Fitting a minibinder to a PTS IIB component

A methionine on a short helix lies at the heart of this binding site, with a proline, a glutamine and a tyrosine extending the surface to one side. It belongs to the target, the lactose/cellobiose-specific IIB component of the phosphotransferase system (PTS). All structures and binding effects here were model predictions, and experiments might show something different.

Target sequence: MAKTTIMLACAAGMSTSLLVTKMQAAADEKGLDTEIFAVPAPEVDDILSEKKVDVLLLGPQVRYLLDQFTEKLAQKNIPVGVIPMVDYGMMNGSKVLALAEELIGG

Starting minibinder, 84 residues: GPGPAPGMSEEAFRFLLRMAISVLETALAKLSPEDMRKVIRYVIEELEKGGVPPEYFREVRENMGDAERAIRILLRVVREILAN

The binder approached mainly with two helices. On the first, Leu16 and Met19 rested against target Met85, while Ser22 hydrogen-bonded to target Gln61. On the second, Tyr42 and Glu46 hydrogen-bonded to the backbone around target Met85. Each variant was made from, and compared with, the best design so far, called the baseline. All substitutions were in the binder.

1. The binder carrying Phe15 to Ala was predicted to outperform the starting design by a wide margin, and became the baseline. On the first helix, phenylalanine had touched target Gly89 and Met91, whereas alanine sat against Gly89 and Met90. Binder Glu11, Val23 and Thr26 gained contacts with target Met90, Met85 and Gln61, respectively. Meanwhile, binder Met8 left target Met90, Leu16 left target Val86, and Tyr42 lost its hydrogen bond to the backbone of target Ile83. Removing the ring probably let the helix settle more snugly.

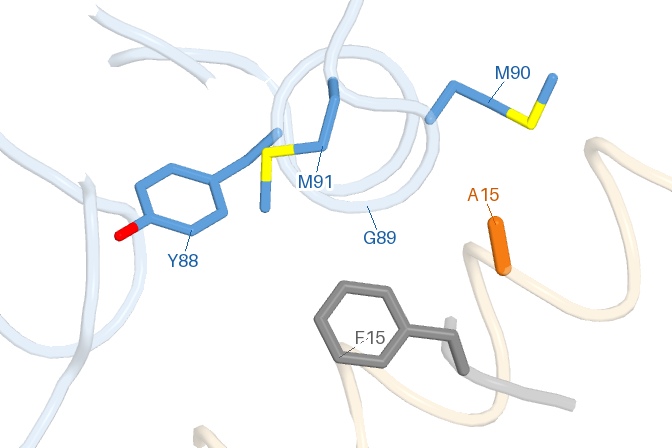
Phe15 to Ala, with the old side chain gray, the new one orange, and target Tyr88, Gly89, Met90 and Met91 blue. Each close-up shows one of several predicted models, with close polar atoms joined by dashes; the description keeps to bonds found in a majority of the models.

2. Ala15 to Leu was likely to be very detrimental to binding, relative to the new baseline. Leucine still touched target Gly89 and Met90, but binder Val23 lost target Met85 and binder Thr26 lost target Gln61. Both contacts had arrived with alanine, suggesting that bulk here propped the helix away from the target.

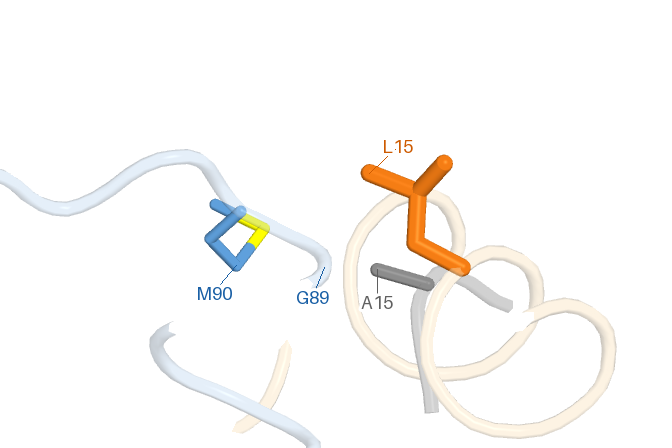
Ala15 to Leu beside target Gly89 and Met90.

3. The Met19 to Trp variant's predicted binding fell far below the baseline's. From the middle of the first helix, methionine had reached target Pro60, Gln61, Met85 and Tyr88. The variant could not be placed reliably on the target, so its contacts were unknown, though a rigid double ring plausibly could not occupy the space that suited a flexible chain.

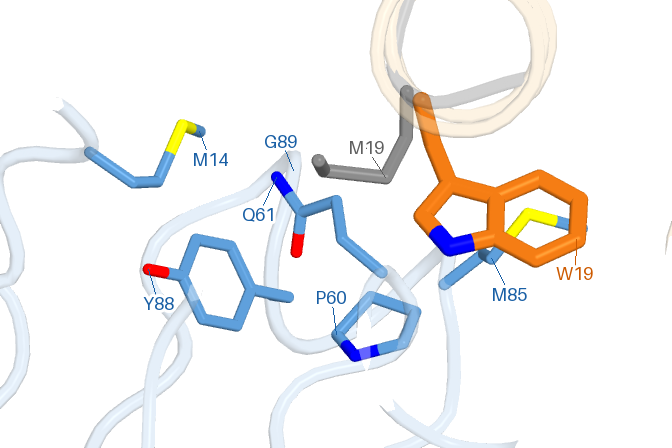
Met19 to Trp, laid onto the earlier design's pose, with target Met14, Pro60, Gln61, Met85, Tyr88 and Gly89.

4. With Lys30 to Gln, the binder roughly matched the baseline in modelled binding, and the substitution was not kept. Lysine, at the end of the first helix, had only grazed target Ala12, and glutamine found no lasting partner. Binder Val43 gained packing against target Met85, without evident benefit.

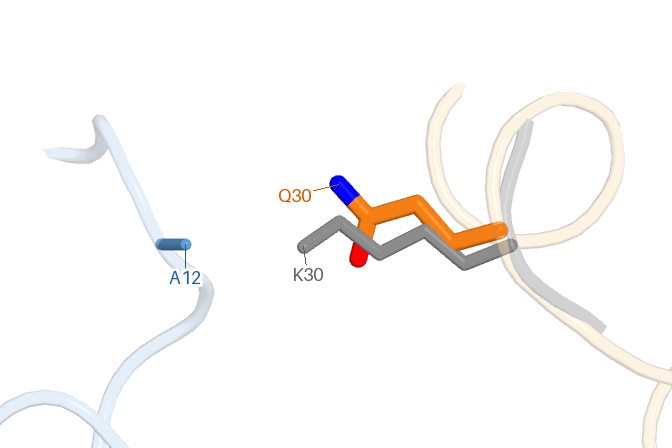
Lys30 to Gln near target Ala12.

5. Met19 to Leu was expected to weaken binding greatly compared with the baseline. Leucine retained target Pro60, Met85 and Tyr88 but missed Gln61, and binder Val23 lost target Met85. Both side chains are hydrophobic, so the likely problem was shape, since leucine is shorter and branched.

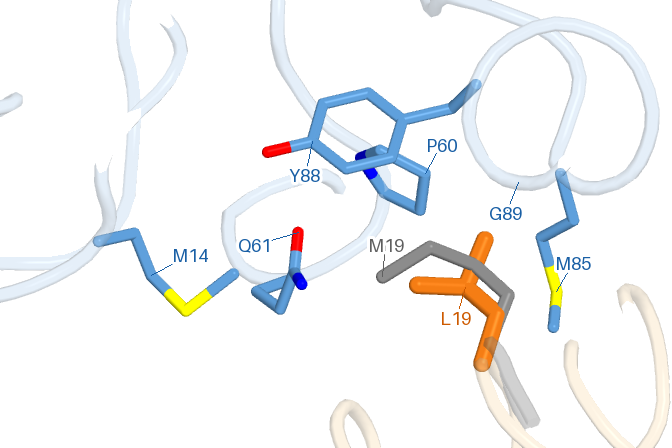
Met19 to Leu among target Met14, Pro60, Gln61, Met85, Tyr88 and Gly89.

6. The Ala15 to His variant's computed binding underperformed the baseline's. Histidine kept the contacts with target Gly89 and Met90 and added a hydrogen bond to the Gly89 backbone. Binder Leu16, Ala20 and Tyr42 also picked up target Val86, Met85 and Pro60, respectively. These gains did not explain the decline, although it fitted a preference for a small residue here.

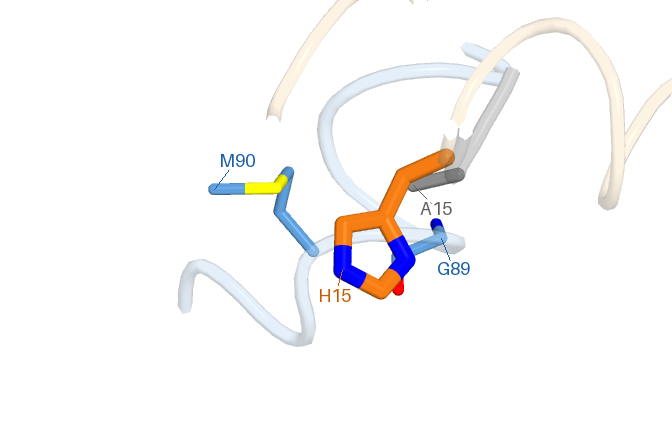
Ala15 to His against target Gly89 and Met90.

7. The binder carrying Asp35 to Asn was predicted to bind about as well as the baseline, which stayed in place. Both side chains merely brushed target Tyr64 from the second helix, so the negative charge appeared to matter little.

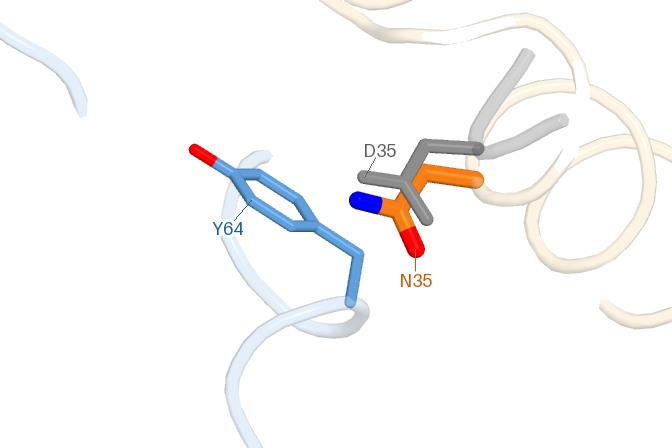
Asp35 to Asn next to target Tyr64.

8. Val23 to His was likely to be far worse for binding than the baseline. On the first helix, valine had nestled against target Pro60, Gln61 and Met85. Histidine kept the first two and hydrogen-bonded to the Pro60 backbone, but lost Met85, while binder Met19 gained target Gly89. The new bond apparently could not compensate for putting a larger, polar ring in a tight hydrophobic spot.

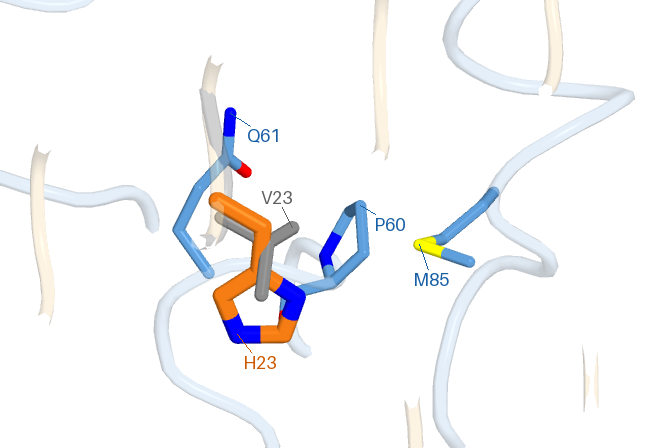
Val23 to His with target Pro60, Gln61 and Met85.

9. The Ala12 to Met variant's predicted binding paralleled the baseline's, and alanine stayed. Early in the first helix, binder Ala12 had touched target Met90, and methionine reached Val86 as well. This edge of the interface seemed to accommodate a flexible chain without rewarding it.

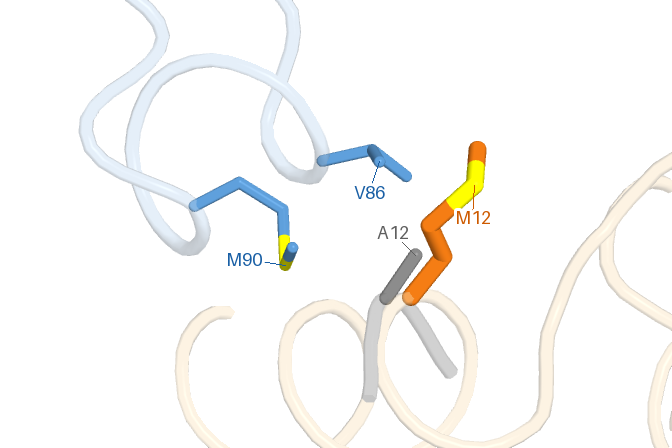
Binder Ala12 to Met beside target Val86 and Met90.

10. With Ala12 to Phe, the binder fell far short of the baseline in modelled binding. Phenylalanine touched target Met90 just as alanine had, so the contacts offered no explanation. Since methionine was tolerated, the ring's width or rigidity may have been responsible.

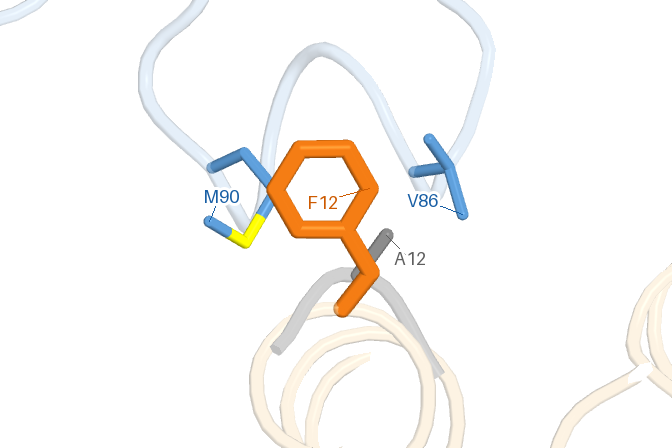
Binder Ala12 to Phe beside target Val86 and Met90.

11. Val43 to Tyr was predicted to be highly detrimental to binding relative to the baseline. Valine, on the second helix, had lain just within reach of target Met85, and no dependable bound arrangement emerged for tyrosine. A light contact evidently did not guarantee room for a large ring.

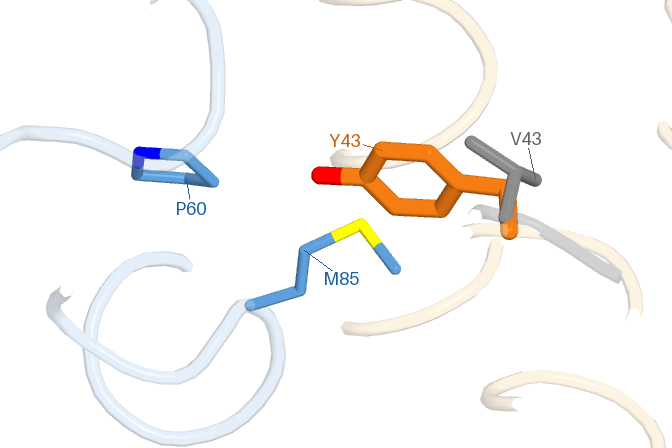
Val43 to Tyr, overlaid on the earlier design's pose, with target Pro60 and Met85.

12. The Val23 to Phe variant's computed binding trailed the baseline's badly. Valine had fitted against target Pro60, Gln61 and Met85, but this variant's position on the target was uncertain. Together with histidine, the result suggested a size limit, since polar and nonpolar rings both fared poorly.

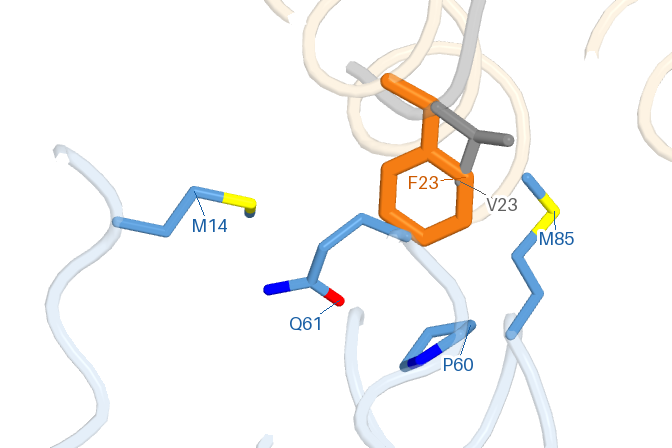
Val23 to Phe with target Met14, Pro60, Gln61 and Met85.

13. The binder carrying Leu16 to Tyr was expected to bind much less well than the baseline. Leucine had leaned on target Met85 from the first helix, and tyrosine touched both Met85 and Val86. The contacts left the drop unexplained, though the larger ring or its hydroxyl may have suited this hydrophobic patch poorly.

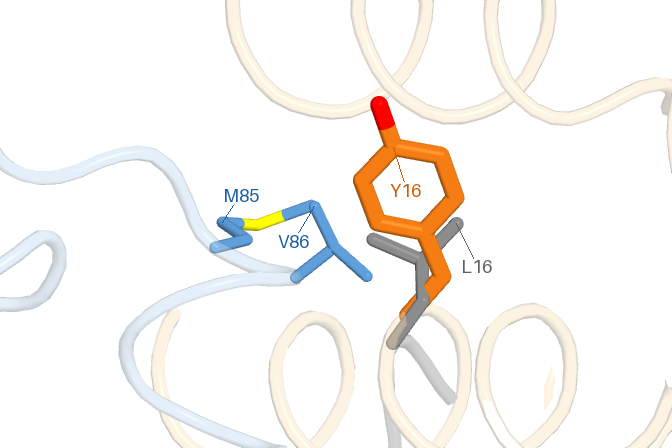
Leu16 to Tyr against target Met85 and Val86.

14. Met19 to Arg was likely to harm binding severely compared with the baseline. Methionine had lain among target Pro60, Gln61, Met85 and Tyr88, whereas arginine yielded no trustworthy complex. Burying a charge in these largely nonpolar surroundings would probably be costly.

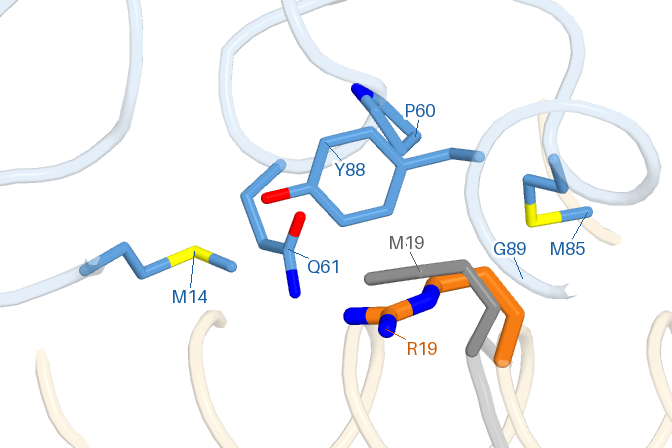
Met19 to Arg, laid onto the earlier design's pose, with target Met14, Pro60, Gln61, Met85, Tyr88 and Gly89.

15. The Lys30 to Arg variant's modelled binding was about level with the baseline's, so lysine remained. Arginine skimmed target Ala12 as lysine had. Like the glutamine result, this pointed to a peripheral position with little influence.

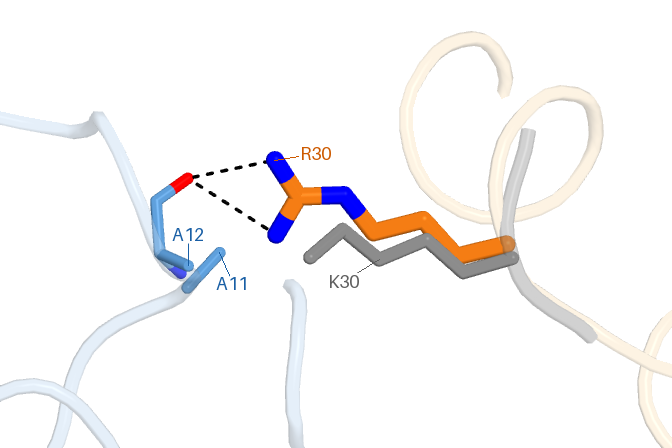
Lys30 to Arg near target Ala11 and Ala12.

16. With Val39 to Gln, the binder was predicted to outperform the baseline, and replaced it. Valine, on the second helix, had made no consistent contact with the target. Glutamine hydrogen-bonded to the backbone of target Pro60, Gln61 and Tyr64 and lay against Tyr64. Binder Lys38, Tyr42 and Val43 also gained packing with target Tyr64, Pro60 and Met85, respectively. The longer side chain, whose amide both donates and accepts hydrogen bonds, probably bridged a gap and steadied this helix.

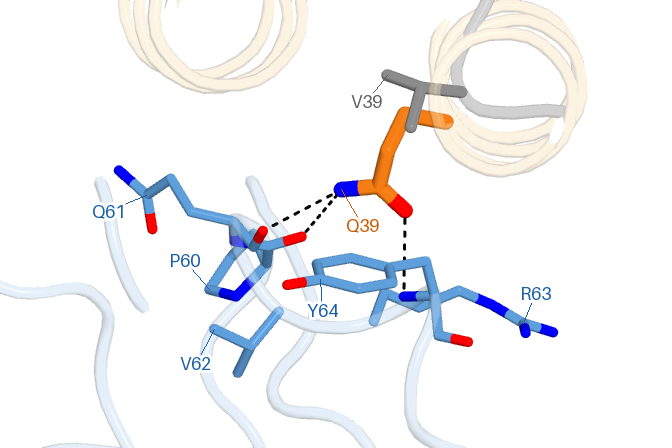
Val39 to Gln with target Pro60, Gln61, Val62, Arg63 and Tyr64.

The best design overall combined Phe15 to Ala with Val39 to Gln, and its predicted binding was far better than the starting design's.

Final sequence: GPGPAPGMSEEAFRALLRMAISVLETALAKLSPEDMRKQIRYVIEELEKGGVPPEYFREVRENMGDAERAIRILLRVVREILAN

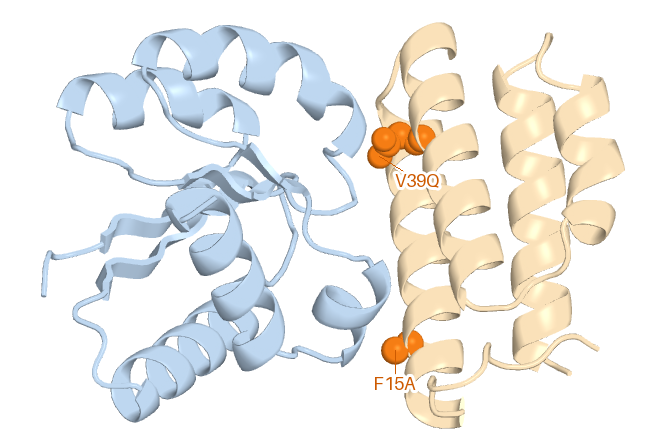
The final complex, with the target pale blue, the binder pale orange, and the substituted side chains Ala15 and Gln39 as orange spheres.

The predictions favored a close hydrophobic fit around target Met85 and Pro60. On the binder's first helix, that meant small Ala15 against target Gly89 and Met90, aliphatic Leu16, slender Met19 and compact Val23, with Ser22 hydrogen-bonding to target Gln61. On the second, it meant an amide at position 39 to reach the target backbone. Binder Tyr42 and Glu46 supplied further packing and a backbone hydrogen bond, though neither was varied.

Binder positions 30 and 35 tolerated the polar swaps tried, and position 12 accepted methionine. The predictions argued against bulk at 15, aromatic rings at 12, 16, 23 and 43, and branched, aromatic or charged replacements for Met19. Added hydrogen bonds accompanied a predicted gain only at a position that had previously failed to reach the target.